The target is an SGNH family esterase domain-containing protein from Rhizobium etli.

Target sequence: MLAGGNEAVGAGEMIAAYQQLIARARLSGLKTMLCTLLPFEGTNPEFPKGGYYTSAKERIRQQVNHYIRNDADADATMDFDALMRDPARPTRLKPDYDCGDHIHPNDAGYRAMAEAIDLSFLD

Starting binder sequence: MALIILRSKNGDPVAIMLDGRPSDESFISAFIRTFAERRGDPDLEDRLFEQARRAREEAAAAGADDAAVLFDLSSDDDDVFRLAS

A model of the two together, with the target as the first chain:
């Protein structure tokens, strides 16, 4: 996962996993809601090779989010990326929702995500 | 990847599929509190936290890293469904 297969294994493997989970959920009589992946620029800058966030991982995130928004055969989608990203710097979490590490929401961020889910879909 | 399975008030089960980068524990906690608050039922919060705890213990015992957590929103029962097999 770290080095040699990141590009080919990352996006394609994630999309295949989503497709399989959607199919399994439907065989089990479950409705599905897919959520877009949050931005994480700036996280863990001490991680090797210039930090945990890389342009390659951002391309994977963009590819998976494109699939979720446009191509996934789910019953619903929730665009957490749009909800949680800084509109001035969309590869970063909104400062108000960021616990300070650029990858995990704070309590306000997690509440915003929970409140954004359409409860009439769940009721 | 984290998977949360809910049963709607009409009994239709729903799966919410998240990436694992938001801690599924922190999101689940926020969701439980938000849902219980909107229902106006403080006892519901405690019941849903207990359901989540048991589901995670059962998943860990079965060796499932991405096992779904099911909340049954149609009843007061603590039934748990898994999608892991």
């Amino acid at each position: 996962m770290l080095a040699g297969g990141n590009e080919a294994v990352g996006a394609g493997e994630m999309i295949a996993a989503y497709q399989q989970l959607i199919a399994r959920a439907r065989l089990s009589g479950l409705k599905t809601m897919l959520c877009t992946l949050l931005p994480f620029e700036g996280t863990n800058p001490e991680f090797p090779k210039g930090g945990y966030y890389t342009s390659a991982k951002e391309r994977i995130r963009q590819q998976v989010n494109h699939y979720i928004r446009n191509d996934a055969d789910a019953d619903a989608t929730m665009d957490f990326d749009a909800l949680m990203r800084d509109p001035a710097r969309p590869t970063r979490l909104k400062p108000d929702y960021d616990c300070g590490d650029h990858i995990h929401p704070n309590d306000a961020g997690y509440r915003a995500m929970a409140e954004a889910i359409d409860l009439s879909f769940l009721d | 990847m984290a998977l949360i399975i809910l049963r709607s008030k009409n009994g239709d089960p729903v799966a919410i599929m998240l990436d694992g980068r938001p801690s599924d524990e922190s999101f689940i906690s926020a969701f439980i509190r938000t849902f219980a608050e909107r229902r106006g039922d403080p006892d519901l919060e405690d019941r849903l936290f207990e359901q989540a705890r048991r589901a995670r213990e059962e998943a860990a015992a079965a060796g499932a890293d991405d096992a779904a957590v099911l909340f049954d929103l149609s009843s007061d029962d603590d039934d748990v469904f898994r999608l892991a097999s």

All structures and binding outcomes here are computed predictions, and none comes from an experiment.

The first step edits the binder from R to N at position 39 and A to W at position 84. Should these edits be adopted, the target is predicted to be held about as tightly as by the incumbent, the best design so far and for now the starting binder. N39, in the binder's helix, gives up the salt bridge R39 makes with target D123, while binder R38 trades its contact with target L119 for a salt bridge to D118, perhaps compensating. W84 only grazes target R24, as alanine does. Neither edit is kept.

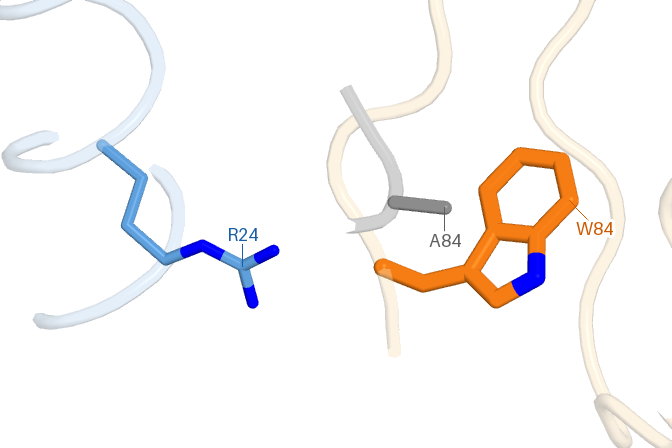
A to W at position 84 near target R24, with the old side chain gray, the new one orange and target residues blue. Dashes in these pictures mark polar contacts in a single prediction; the text goes by what most predictions agree on, which may be fewer bonds.

The next step changes S to D at position 26, F to I at position 31 and R to P at position 39. The variant is predicted to bind far less tightly than the incumbent, and is dropped. It has no reliable modelled pose, so only the old contacts can guide us. S26 rests on target Y110, and F31 lies against target A114, I117 and L122. Isoleucine may underfill that hydrophobic patch, and proline may disturb the helix, but the effects cannot be separated.

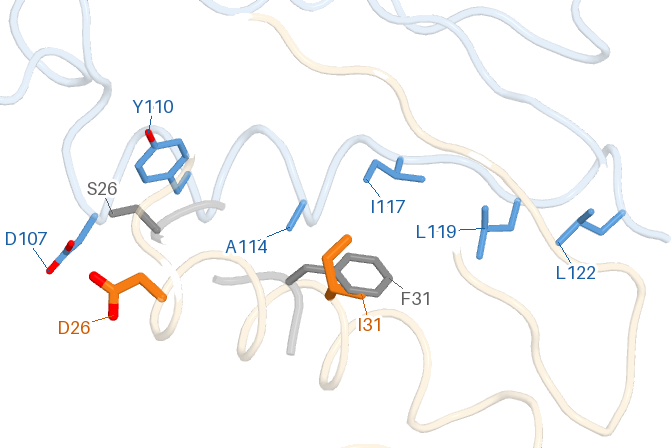
F to I at position 31 and S to D at position 26, with target Y110, A114, I117 and L122.

Now come F to E at position 35, E to D at position 37 and A to K at position 84. These probably leave the binder holding the target about as tightly. The contact of F35 with target L119 and the salt bridge from E37 to target R111 both go, and K84 hardly reaches target R24. Binder L6 picks up L119, which may offset the loss. The incumbent stays.

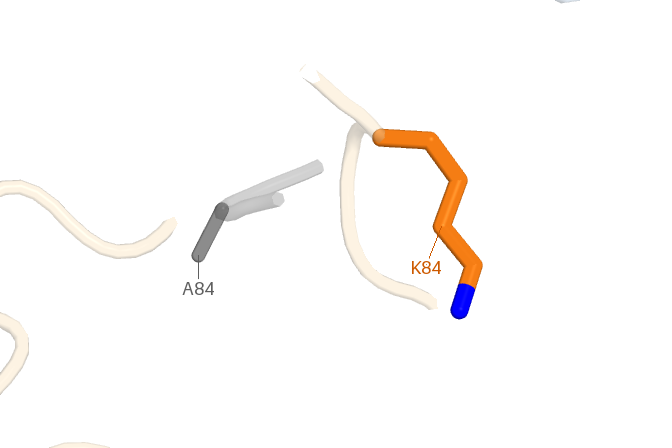
A to K at position 84, with the old binder laid onto the new pose and no target residue near enough to draw.

The following step makes P to V at position 13 and R to Y at position 21. With these edits, the expected grip is about the same, and the incumbent remains. V13 keeps the contact with target L30 and the backbone hydrogen bond to target K31, a strand pairing that needs no particular side chain. R21 hydrogen-bonds to the backbone of target L38 and lies along F40 and I103, whereas Y21 merely brushes L38 and I103. The arginine's contacts seem dispensable.

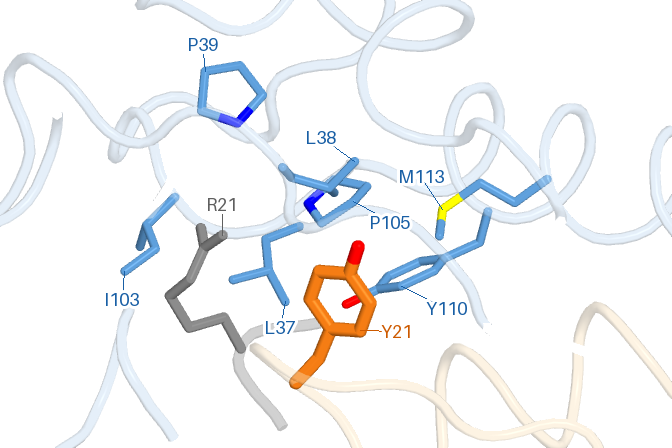
R to Y at position 21, with target L37, L38, P39 and I103.

Next are P to K at position 22, A to E at position 30 and L to Q at position 83. The resulting complex is predicted to be weaker than the incumbent's, and the edits are discarded. No trustworthy pose emerges. In the incumbent, P22 and A30 both touch target Y110, and L83 touches target L30. Each edit puts a charged or polar group at a nonpolar contact, so any of them could be responsible.

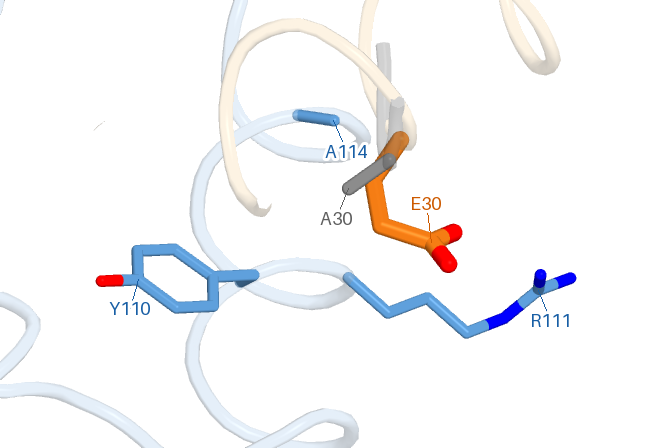
A to E at position 30, with target Y110, R111 and A114.

Another step pairs D to W at position 19 with L to Q at position 83. The pair probably leaves the binder holding the target less tightly, and is not kept. The variant cannot be placed with confidence. D19 sits in a loop against target L37, where tryptophan may be too bulky. However, Q83 is shared with the previous step and could account for both results.

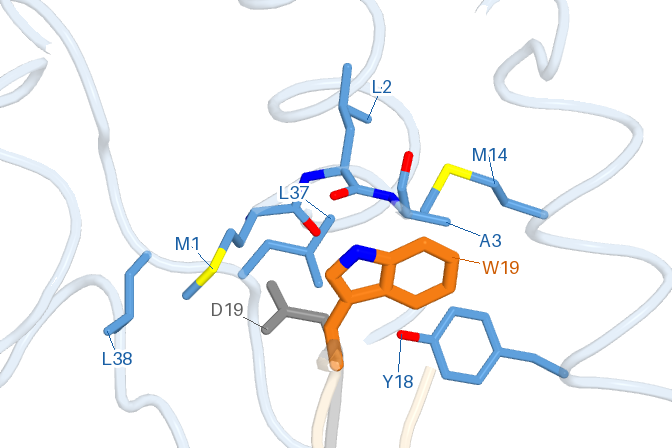
D to W at position 19, with target residues including Y18, L37 and L38.

The binder then takes V to D at position 14 and S to I at position 26. Should these be adopted, the target is expected to be held far more weakly, so the incumbent stands. The model offers no dependable pose. V14 belongs to the strand that pairs with the target and contacts its K31, F121 and L122. Aspartate forms strands poorly and is costly to bury among hydrophobic groups, making it a plausible cause, though I26, at the contact with target Y110, may contribute.

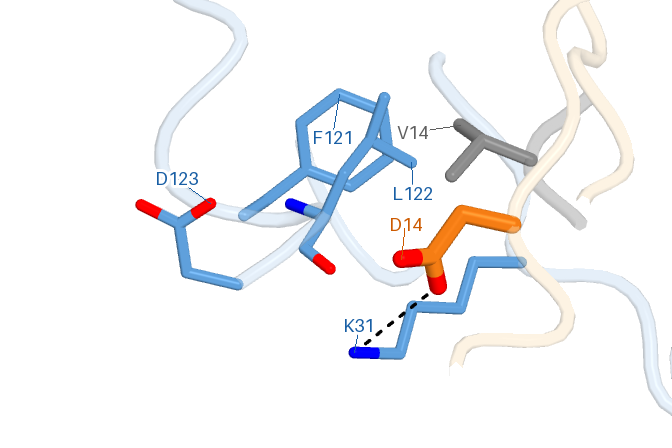
V to D at position 14, with target K31, F121, L122 and D123.

A single edit follows, L to Y at position 83. This variant is computed to bind about as tightly as the incumbent. Tyrosine rests against target L30 just as leucine does, so this loop position appears to accept an aromatic ring without profiting from it. Leucine stays.

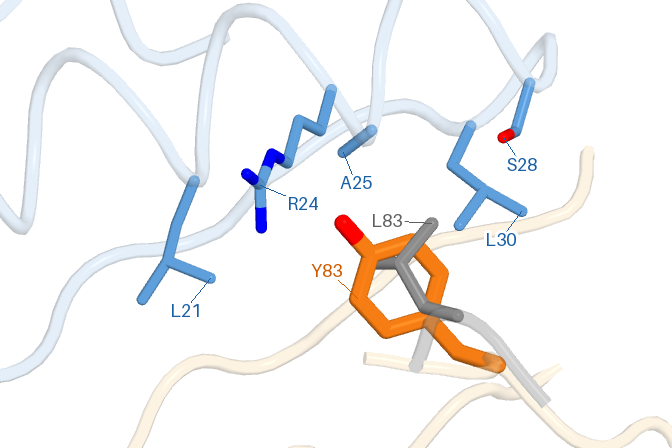
L to Y at position 83, with target L21, R24, A25 and L30.

The next edits are M to L at position 17, R to E at position 21 and R to Q at position 39. Predicted binding is about unchanged, and none is carried forward. L17 preserves the backbone hydrogen bonds to target M33 and C35 and the contact with L34, but loses methionine's reach to target L21, I22 and T32. E21 and Q39 make no lasting contact. Binder L83 and A84 gain contacts with target A25 and R24, respectively, which may help balance the losses.

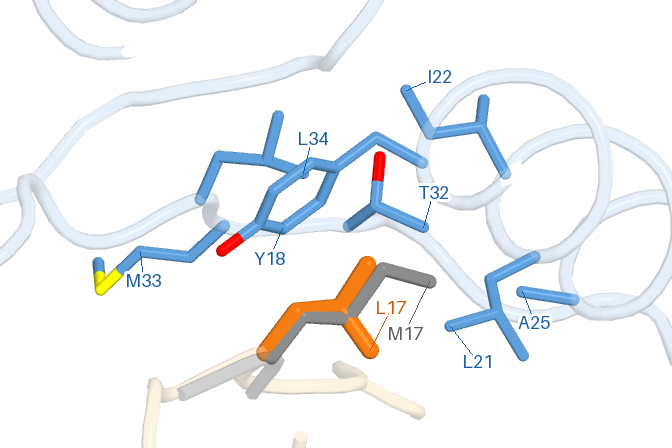
M to L at position 17, with target L21, I22, T32, M33 and L34.

This step combines R to W at position 21, A to V at position 30 and T to D at position 34. With them, the target is predicted to be held more weakly, and the incumbent is retained. The pose is uncertain. Position 21 has already tolerated tyrosine and glutamate, which turns suspicion toward the helix. Valine could crowd target Y110, and aspartate brings a negative charge to where T34 meets target A114 and E115.

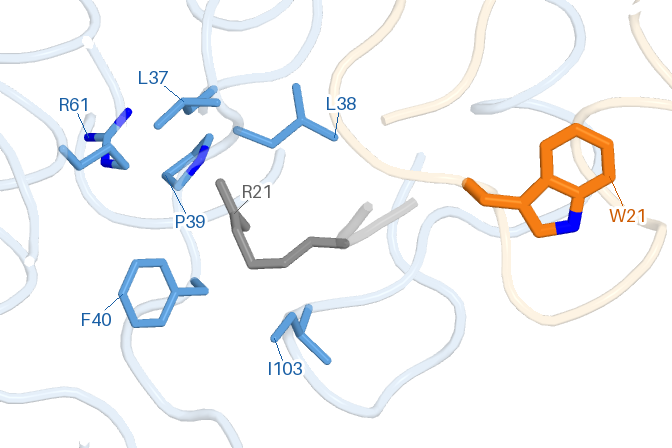
R to W at position 21, with the variant laid onto the earlier design's pose near target L38, F40 and I103.

Then come S to V at position 8, R to M at position 38 and L to F at position 83. The modelled complex is weaker than the incumbent's, and the edits are set aside. No convincing pose is found. S8, R38 and L83 originally touch target L122, L119 and L30, respectively. Hydrophobic replacements look reasonable beside leucines, and tyrosine is tolerated at 83, so the contacts do not explain this result.

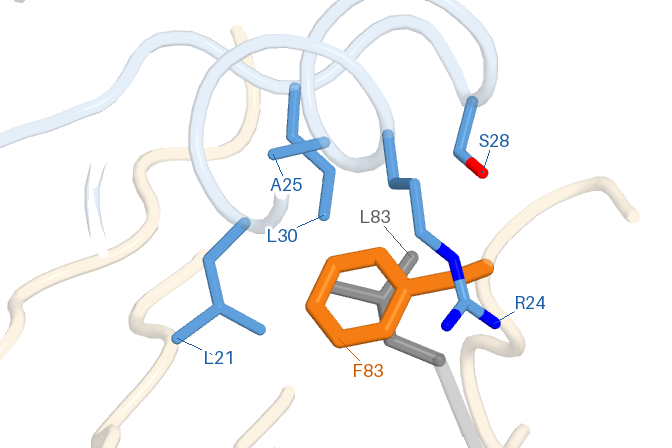
L to F at position 83, with target L21, R24, A25 and L30.

The next step makes L to M at position 6 and P to E at position 22. These probably leave binding about as tight, and the incumbent holds. M6 keeps the contact with target L122, a conservative swap. E22 loses proline's contact with target Y110 and only skims H104, but neighboring binder S23 now leans on Y110, possibly making up for it.

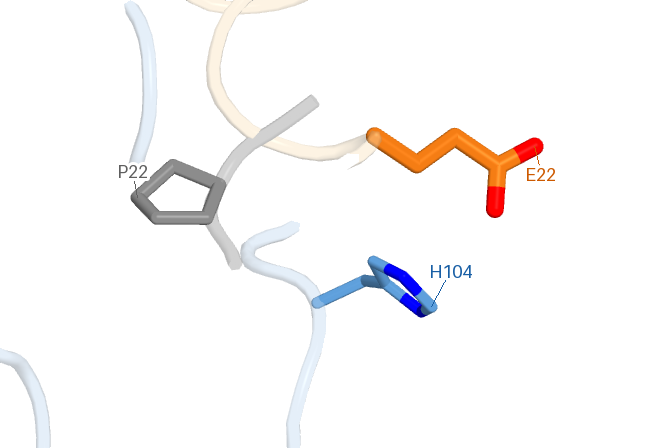
P to E at position 22, with the old binder laid onto the new pose near target H104.

T to D at position 34 now appears alone. Should it be adopted, the target is expected to be held more weakly, so threonine stays. Although there is no reliable pose, the loss here belongs to one edit. Aspartate removes the methyl group available to target A114 and may repel target E115, and it is also a poor helix former. This edit could be enough to explain the earlier step that included it.

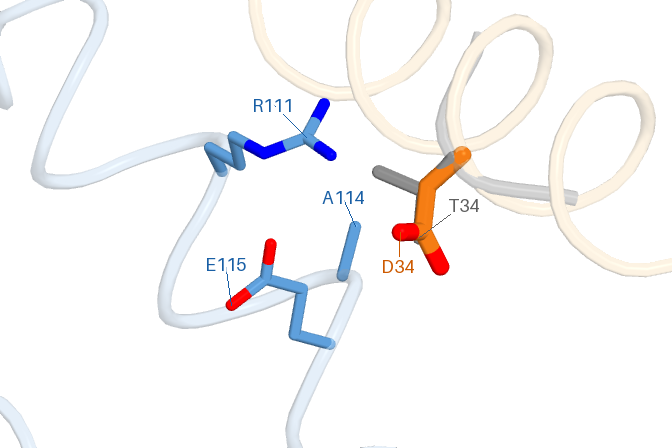
T to D at position 34, with target R111, A114 and E115.

The following step brings S to D at position 26 and T to V at position 34. The variant is predicted to bind more tightly and becomes the incumbent, carrying both edits forward. D26 lies against target Y110 as serine does, which suggests it is not the sole cause of the large loss in the second step. V34 keeps target A114 and E115 and adds R111. Valine resembles threonine in shape, with a methyl replacing the hydroxyl, and may suit the alanine and the aliphatic stems of its charged neighbors. That fits the result with aspartate, though neither edit is isolated here.

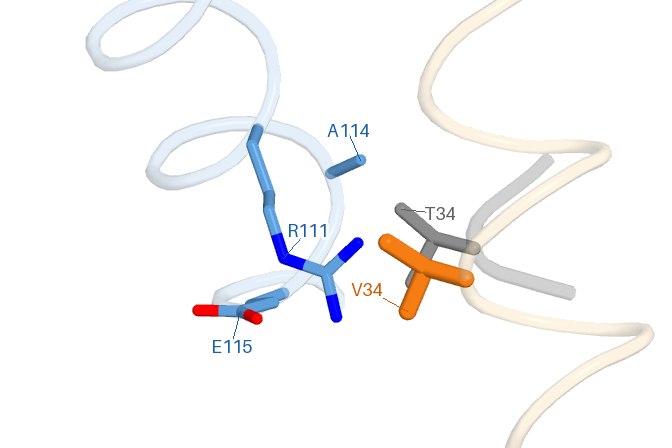
T to V at position 34, with target R111, A114 and E115.

On this background comes P to V at position 22. It probably leaves the binder holding the target more tightly, and is kept. In the incumbent's model, P22 now touches target L38 and M113; valine retains both and adds Y110. A small branched hydrophobe seems to fit this nook, whereas glutamate, on the earlier background, makes little contact. The loop also adjusts, with binder D19 taking over from R21 the hydrogen bond to the backbone of target L38.

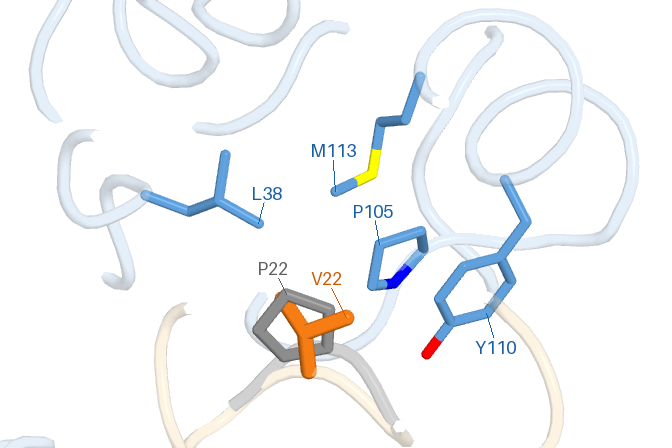
P to V at position 22, with target L38, P105, Y110 and M113.

The binder next receives K to P at position 9, P to L at position 13 and V to I at position 14. With these edits, the target is predicted to be held more tightly, and all are carried forward. K9 only brushes target L122 and D123, whereas P9 settles against L119, and binder N10 gains a hydrogen bond to D123. L13 maintains the contact with target L30 and the backbone bond to K31. I14 exchanges target K31 and F121 for L122. Better hydrophobic fit is a plausible explanation, but some contacts are lost, including binder S8 and F31 with L122, and no single edit can take the credit.

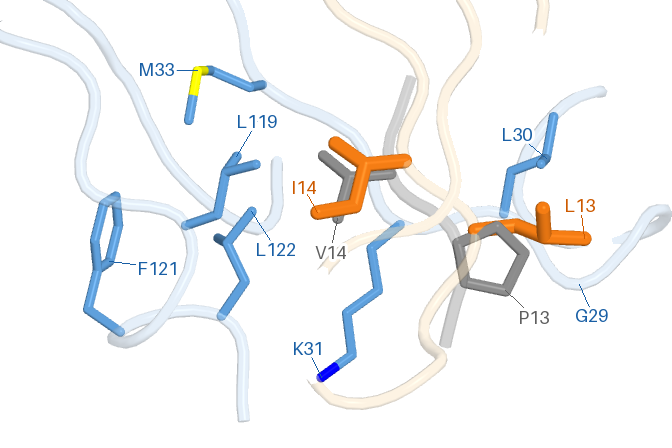
P to L at position 13 and V to I at position 14, with target L30, K31, L119, F121 and L122.

This incumbent is the best design overall, with a confidently modelled interface and far tighter predicted binding than the start.

Final binder sequence: MALIILRSPNGDLIAIMLDGRVSDEDFISAFIRVFAERRGDPDLEDRLFEQARRAREEAAAAGADDAAVLFDLSSDDDDVFRLAS

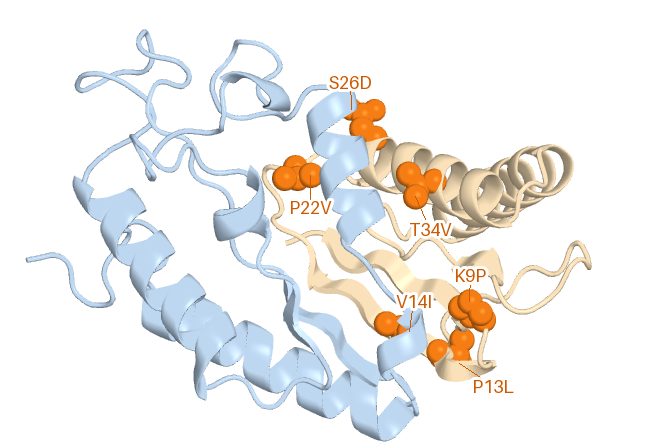
The whole final complex, with the target pale blue, the binder pale orange and side chains that differ from the start as orange spheres.

For this target, the predictions favor a binder strand, positions 13 to 17, whose backbone pairs with target K31, M33 and C35. They favor a branched hydrophobe at 14 facing target L122. Methionine at 17 reaches target L21 and I22, though leucine is tolerated. In the adjoining loop, valine at 22, beside target L38 and Y110, is the only gain traced to a single edit.

Along the helix, the favored design keeps F27 and F31 against the hydrophobic surface around target I117, a small A30 beside target Y110, and valine at 34 against target A114. Binder positions 21, 39 and 84 appear permissive, and the salt bridges from 37 and 39 seem optional. The clearest thing to avoid is aspartate at 34. On the less certain evidence of combined edits, the predictions also disfavor aspartate at 14, larger residues at 30, isoleucine at 31, proline at 39 and glutamine at 83.